The binder covered a surface of a Mycolicibacterium phosphopantetheine-binding protein made up of two parts: an N-terminal stretch with a tryptophan on a short helical turn, and a neighbouring patch of aliphatic side chains, mostly from helices.

The target sequence was: MRGSEPPRLGSWALAAEPTVAQPVSEPDSSGDAYCPPATLIEQIVASIYAEVLGVDRVGVEESFFDSGGDSISAMRAIAAINAALDVELTVLTLFESPSVRSLAQQLENTPAQ

The starting design was an antibody Fv: VH: EVKLQQSGAELVKPGASVKLSCTASGFPDLNYYIHWVKQRPGQGLEWIGRILVRFSSTKYDPKFQGKATITVDMYSNIAYLRLTSLTSEDTAVYYCGRVGSEGYIDLWGAGTTVTVSS VL: DIELTQSPSSVPVTLGESVSISCRSSTSLLYNDGYNQLYWFLQRPGQSPQLLIYYASNRFSGVSDRFSGSGSGTDFTLRISRVEAGDFGVYYCLQMLDLPLTFGSGTKLEIK

A model of the two together, with the target as the first chain:
Amino acid sequence: MRGSEPPRLGSWALAAEPTVAQPVSEPDSSGDAYCPPATLIEQIVASIYAEVLGVDRVGVEESFFDSGGDSISAMRAIAAINAALDVELTVLTLFESPSVRSLAQQLENTPAQ
Amino acid sequence: EVKLQQSGAELVKPGASVKLSCTASGFPDLNYYIHWVKQRPGQGLEWIGRILVRFSSTKYDPKFQGKATITVDMYSNIAYLRLTSLTSEDTAVYYCGRVGSEGYIDLWGAGTTVTVSS
Amino acid sequence: DIELTQSPSSVPVTLGESVSISCRSSTSLLYNDGYNQLYWFLQRPGQSPQLLIYYASNRFSGVSDRFSGSGSGTDFTLRISRVEAGDFGVYYCLQMLDLPLTFGSGTKLEIK
Repeated sequence: MRGSEPPRLGSWALAAEPTVAQPVSEPDSSGDAYCPPATLIEQIVASIYAEVLGVDRVGVEESFFDSGGDSISAMRAIAAINAALDVELTVLTLFESPSVRSLAQQLENTPAQ
Repeated sequence: EVKLQQSGAELVKPGASVKLSCTASGFPDLNYYIHWVKQRPGQGLEWIGRILVRFSSTKYDPKFQGKATITVDMYSNIAYLRLTSLTSEDTAVYYCGRVGSEGYIDLWGAGTTVTVSS
Repeated sequence: DIELTQSPSSVPVTLGESVSISCRSSTSLLYNDGYNQLYWFLQRPGQSPQLLIYYASNRFSGVSDRFSGSGSGTDFTLRISRVEAGDFGVYYCLQMLDLPLTFGSGTKLEIK
């Protein structure tokens, strides 16, 4: 395992197609310490962020946009989250809460269906 | 202590429906999956589908589309498996299993036996 | 669907001996994070399955160190050292990479 962080969930939890063996990804070095997902919702969102951005992992406090996201990838991320969780977020939600942690908090504070 | 308690054995007639329950206790929140697995007598394990409890979000094996419906009462933490139009092929033990943030099935119920007999 | 082929289908074993069980996948189970989405369960007679190994090689909490998993990609092995009476039953591999989730056909470990 990479450090003590949990692995990403497979397609059974996400809306993405399965992937075959991956090319070696370059580590993304930031000035901040990496903060791994702590909750299942954070793990799902972080996995989607990483998939959409084409990076190996995304820390939960990193902004989607500081990690290379743009308007198009943000729309892809929201669509994937909505499909994985059967929720109806808008891309505005991601702009307002761009980190994995902040977006997961929005989802975790939503009244249970 | 966390556990999954499944409902008791069912003896049902062909063409009927049955609703099995899986009660989760000791869980800290609603952020977990319940998976349902079928095992026919003397056979292996077959995945039916799963539900993410907080959002009632389901995925199924296409073979069970129209046969099985997974729901949850998140207030009581009871997941349900409803089977319709029962035939002898539905005679099996049905297990529920939990997936939390670890991403794998780490807890199983004891199973519910369904017998479809004319 | 991803097919998991287990071999052998049954194996008689004398208490105290070691045994290896194979699971072969029709496609690679190595996910894009470097972890294999392959799991091992034991189902003792009359019981529900219990988890032994997750991510191909990690022992679940409370599982004896007599159990070890190895392999990557398409070929996986569960090794049981010094078989004890409680080890008899049917062993299943499970893939959790792609929908639908699929189990291997099972390997029955029986007393010789």

All structures were predicted, and the outcomes were computed from them rather than measured. Heavy- and light-chain residues carry the prefixes H: and L:, target residues carry none, and numbering is sequential along each chain.

At the start, both chains surrounded Trp12. CDR-L1 lay along Pro7 to Gly10, while H:Phe55 of CDR-H2 rested on Ile41, Leu85, Val87 and Leu107. Each step was made on the best design so far, called the parent sequence.

According to the model, the first step, H:Arg50Gln with L:Leu97Ile and L:Leu101His, likely diminished binding greatly. H:Arg50 had hydrogen-bonded to the Trp12 backbone, L:Leu101 had packed against that residue, and L:Leu97 had bonded to Ser11 through its main chain. The variant could not be placed reliably. A shorter donor and a polar neighbour for the indole were both plausible costs.

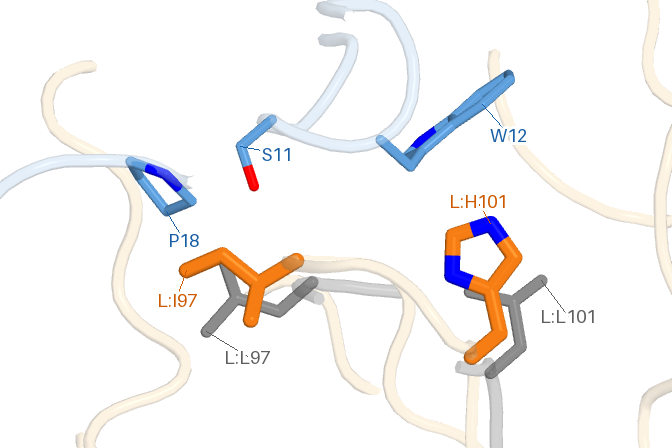
L:Leu97Ile and L:Leu101His are shown with Ser11, Trp12 and Pro18, with old side chains in gray, new ones in orange and target residues in blue. In every panel, a dashed line is a polar contact in that particular model; the text counts only contacts that most of the models share.

The predicted consequence of H:Asn31Ile with H:Gly103Val, the second step, was much weaker binding. H:Asn31 had lain against Ile41, and H:Gly103 in CDR-H3 had only grazed Leu9 and Trp12. Both replacements put β-branched side chains into loops, which may have strained them, but no dependable complex emerged to show this.

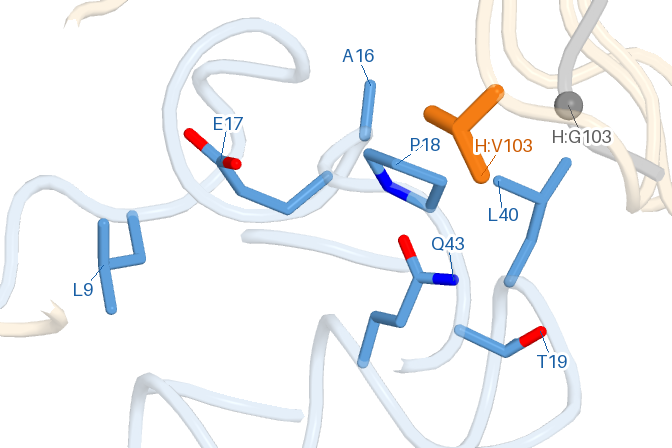
H:Gly103Val is shown with target residues including Leu9, Leu40 and Gln43.

Carrying H:Asn31Asp and H:Phe55Gln, the third variant was expected to bind far more weakly than the parent sequence. Its position on the target was uncertain. Both original residues had touched Ile41, and a carboxylate and an amide presumably suited the aliphatic patch poorly, particularly without the phenyl ring to cover it.

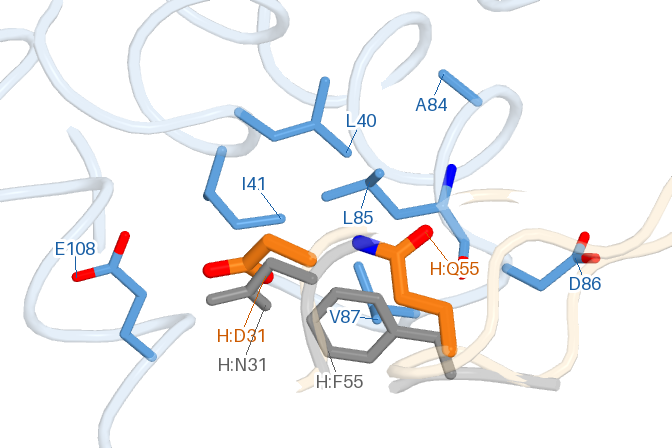
H:Phe55Gln and H:Asn31Asp are overlaid on the parent pose near Ile41, Leu85 and Val87.

In the fourth step, H:Arg50Leu and L:Tyr55Leu yielded a binder modelled to grip the target much less firmly. No credible arrangement was found. Leucine could not supply the arginine's hydrogen bond to the Trp12 backbone, and in CDR-L2 it removed an aromatic ring from Pro7, a commonly favourable pairing. Either loss may have mattered.

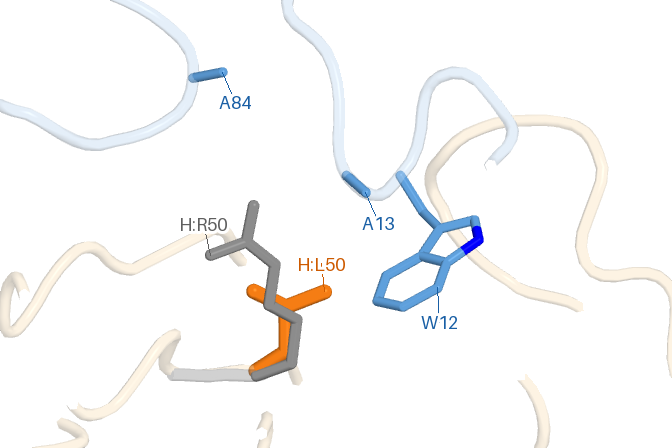
H:Arg50Leu is overlaid on the parent pose beside Trp12, Ala13 and Ala84.

The fifth step, H:Phe55Leu, H:Gly103Ser and L:Tyr31Val, amounted to a large predicted setback. L:Tyr31 had lain along Arg8 to Gly10 and hydrogen-bonded to the Leu9 backbone, a bond that a valine side chain could not make. Leucine offered the aliphatic patch less surface, and serine added a hydroxyl near Leu9 and Trp12. With no trustworthy structure, these possible costs remained conjecture.

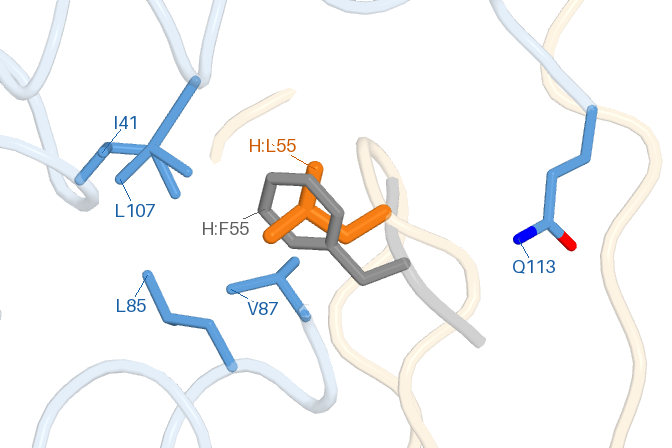
H:Phe55Leu is shown with Ile41, Leu85, Val87 and Leu107.

From what the model indicated, H:Gly103Met alone likely enhanced binding in the sixth step. Where glycine had scarcely reached the target, methionine packed against Leu9, Trp12 and Leu40. Its flexible, unbranched side chain apparently filled a hydrophobic gap between the two parts of the surface. Elsewhere, L:Tyr35 gained a hydrogen bond to the Glu5 backbone and L:Leu99 engaged Ser11, while H:Ser57 lost its bond to Ala84. The replacement was carried forward.

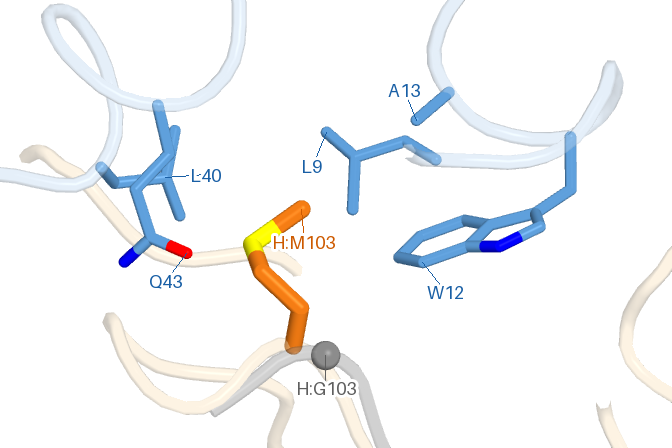
H:Gly103Met is shown with Leu9, Trp12 and Leu40.

The computed result of the seventh step, H:His35Trp, H:Val99Phe and L:Tyr35Met, was weakened binding. H:Phe99 still met Trp12, but H:Trp35 lost the histidine's contact with it, perhaps because two enlarged residues crowded the site. L:Met35 kept neither the tyrosine's packing against Pro7 nor its hydrogen bonds to the backbone of Arg2 and Glu5, and L:Asp33 also parted from Pro7.

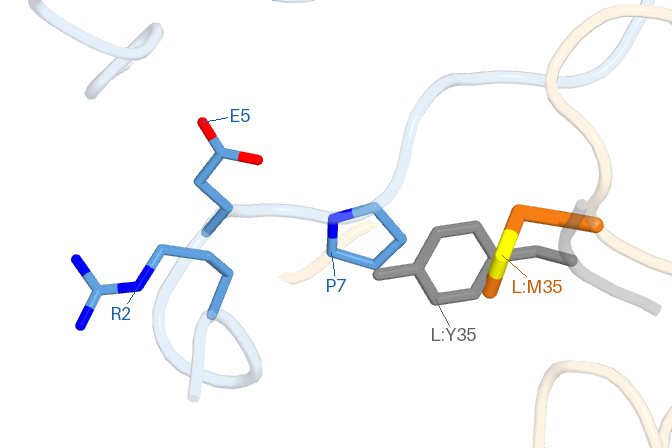
L:Tyr35Met is shown with Arg2, Glu5 and Pro7.

With H:Arg50Leu, H:Leu52Ile and L:Leu99Phe, the eighth variant was predicted to be a far weaker binder than the parent sequence. H:Leu52 had only brushed Leu40, Ile44 and Leu85, whereas H:Arg50 and L:Leu99 had both pressed against Trp12. The new contacts could not be assigned with confidence, but the loss of arginine and the added bulk in CDR-L3 were the likelier causes.

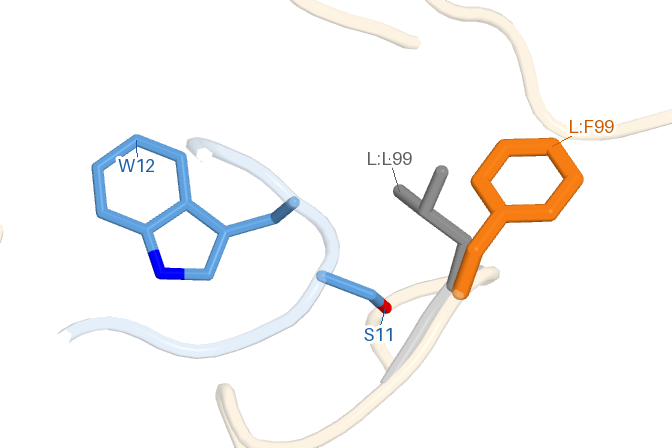
L:Leu99Phe is overlaid on the parent pose beside Ser11 and Trp12.

In the ninth step, H:Val99Thr and H:Ser101Asp gave a binder expected to hold the target more firmly. Threonine, similar to valine in shape, stayed against Trp12. H:Asp101 kept the serine's main-chain bond to Gln43, and added packing against Thr39 and a hydrogen bond to the Leu40 backbone. Leu40 lay at the start of a helix, where exposed amides generally welcome a carboxylate. This may have explained the gain, although neither replacement was tested alone. Both entered the parent sequence.

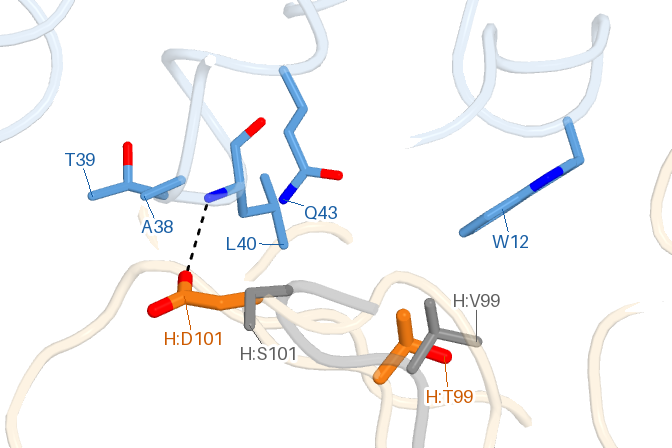
H:Ser101Asp and H:Val99Thr are shown with Trp12, Thr39, Leu40 and Gln43.

The tenth step, H:Glu102Arg, L:Gln37Leu and L:Leu99Phe, was in sum a severe computed setback. H:Glu102 had made no stable contact, but L:Gln37 had bonded to the Arg8 backbone through an amide that leucine lacked. That loss, or crowding by phenylalanine near Ser11 and Trp12, may have been why no convincing complex formed.

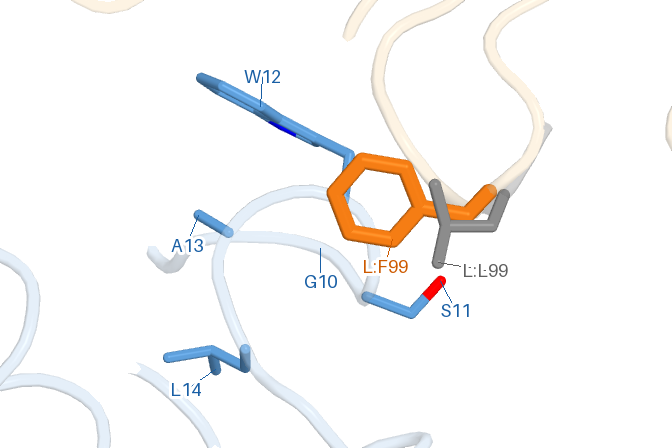
L:Leu99Phe is overlaid on the parent pose alongside Gly10 to Leu14.

By the model's account, L:Leu101Pro, the eleventh step, likely had little or no effect on binding. Proline packed against Trp12 as leucine had, suggesting that a smaller nonpolar residue sufficed, and L:Tyr35 lost a contact with Arg2. The parent sequence was left unchanged.

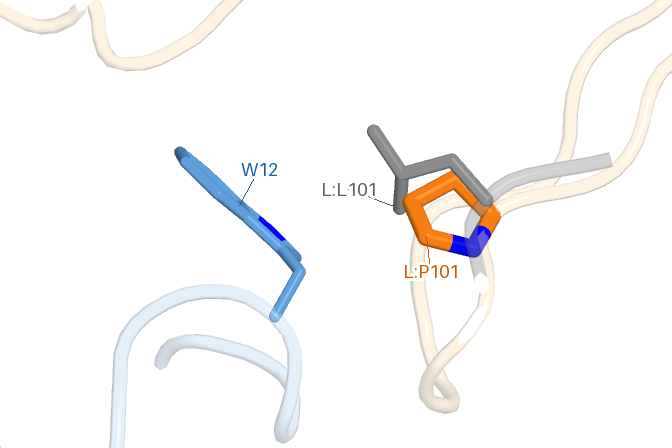
L:Leu101Pro is shown with Trp12.

The modelled consequence of H:Met103Gly with L:Leu99Phe, the twelfth step, was sharply weakened binding. Glycine gave up the packing against Trp12 and Leu40 and hardly reached Leu9. L:Phe99 lost the leucine's hold on Ser11 and merely skimmed Trp12. Reopening the hydrophobic gap probably contributed, consistent with the sixth step.

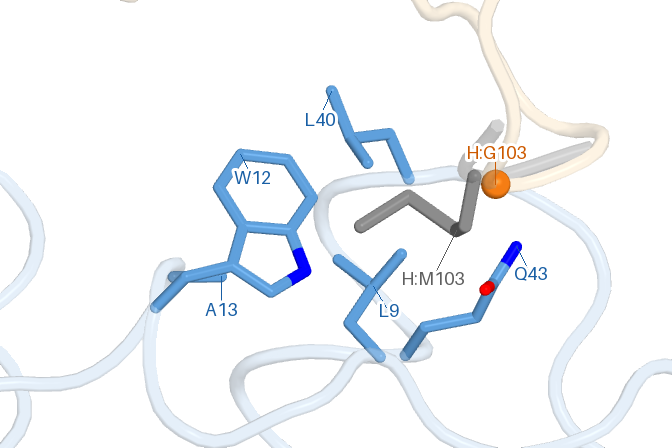
H:Met103Gly is shown with Leu9, Trp12 and Leu40.

Bearing H:Gly100Ala, L:Gln37Leu and L:Leu99Phe, the thirteenth variant was predicted to bind far more weakly than the parent sequence. Its placement was unreliable. As in the tenth step, the amide that bonded to Arg8 was removed and a ring was added near Trp12. H:Gly100 had made only glancing contact with Leu40, and the effect of alanine there could not be separated.

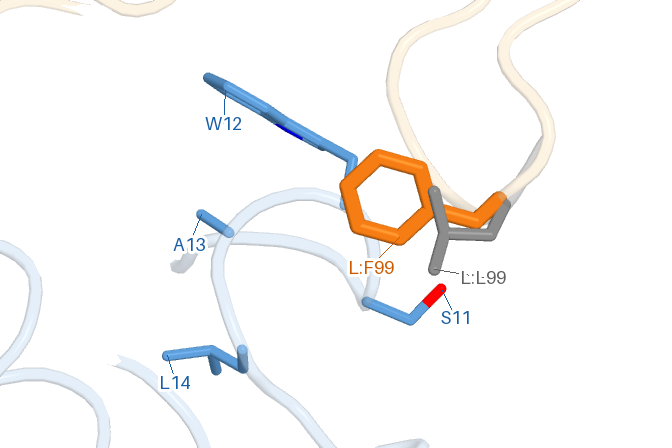
L:Leu99Phe is overlaid on the parent pose alongside Ser11 to Leu14.

In the fourteenth step, H:Glu102Arg, L:Leu99Phe and L:Leu101Pro yielded a binder computed to grip the target more firmly. L:Phe99 packed against Ser11 and Trp12, though without the leucine's main-chain bond to Ser11. L:Pro101 stayed against Trp12, and H:Arg102 only grazed Met1. H:Tyr33 and H:Arg50 gained hydrogen bonds to the Ala13 backbone, while H:Asn31 left Ile41. Every variant pairing L:Phe99 with L:Leu101 had fared much worse, so proline may have made room for the ring, although each of those variants carried another potentially harmful replacement. All three replacements were kept.

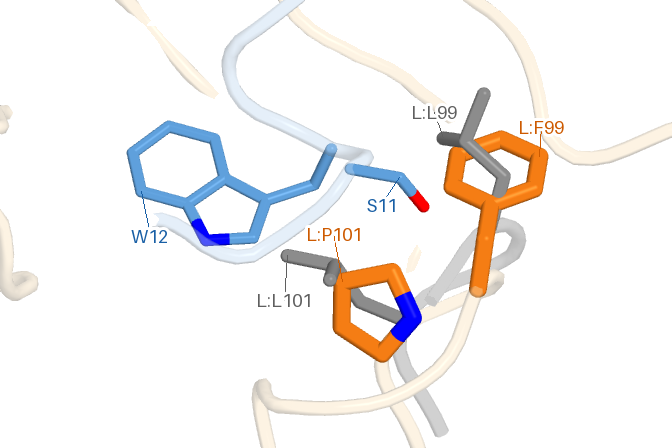
L:Leu99Phe and L:Leu101Pro are shown with Ser11 and Trp12.

The best design overall thus carried H:Val99Thr, H:Ser101Asp, H:Glu102Arg, H:Gly103Met, L:Leu99Phe and L:Leu101Pro. Its interface was modelled with confidence, and it was predicted to bind far better than the starting design.

Its sequence was: VH: EVKLQQSGAELVKPGASVKLSCTASGFPDLNYYIHWVKQRPGQGLEWIGRILVRFSSTKYDPKFQGKATITVDMYSNIAYLRLTSLTSEDTAVYYCGRTGDRMYIDLWGAGTTVTVSS VL: DIELTQSPSSVPVTLGESVSISCRSSTSLLYNDGYNQLYWFLQRPGQSPQLLIYYASNRFSGVSDRFSGSGSGTDFTLRISRVEAGDFGVYYCLQMLDFPPTFGSGTKLEIK

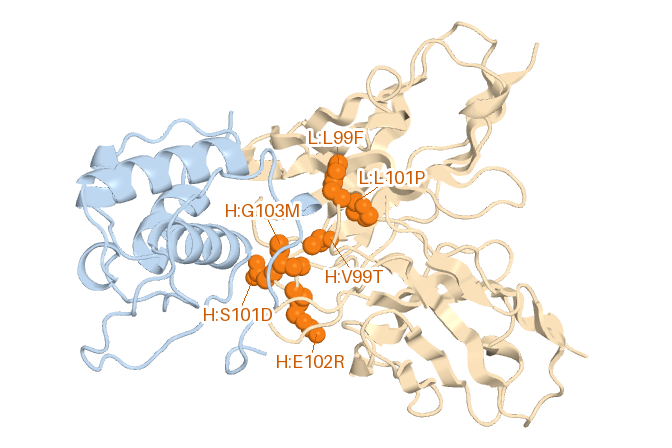
The final complex is shown with the target in pale blue, the binder in pale orange and side chains that differ from the start as orange spheres.

The predictions favoured a close, largely nonpolar enclosure for Trp12, formed by H:Tyr33, H:His35, H:Thr99, H:Met103, L:Met96, L:Phe99 and L:Pro101. The clearest single gain came from a long, flexible hydrophobe at H:103 that also reached Leu9 and Leu40. Around this core, the favoured designs kept an aromatic H:Phe55 on the Leu85 patch, light-chain tyrosines along Pro7 and Arg8, and polar side chains that bonded to the target backbone, notably H:Arg50, H:Asp101 and L:Gln37. Although the evidence came from combined replacements, the predictions argued against removing those rings or hydrogen-bonding groups, against enlarging H:35 and H:99 together, and against placing phenylalanine at L:99 without proline at L:101.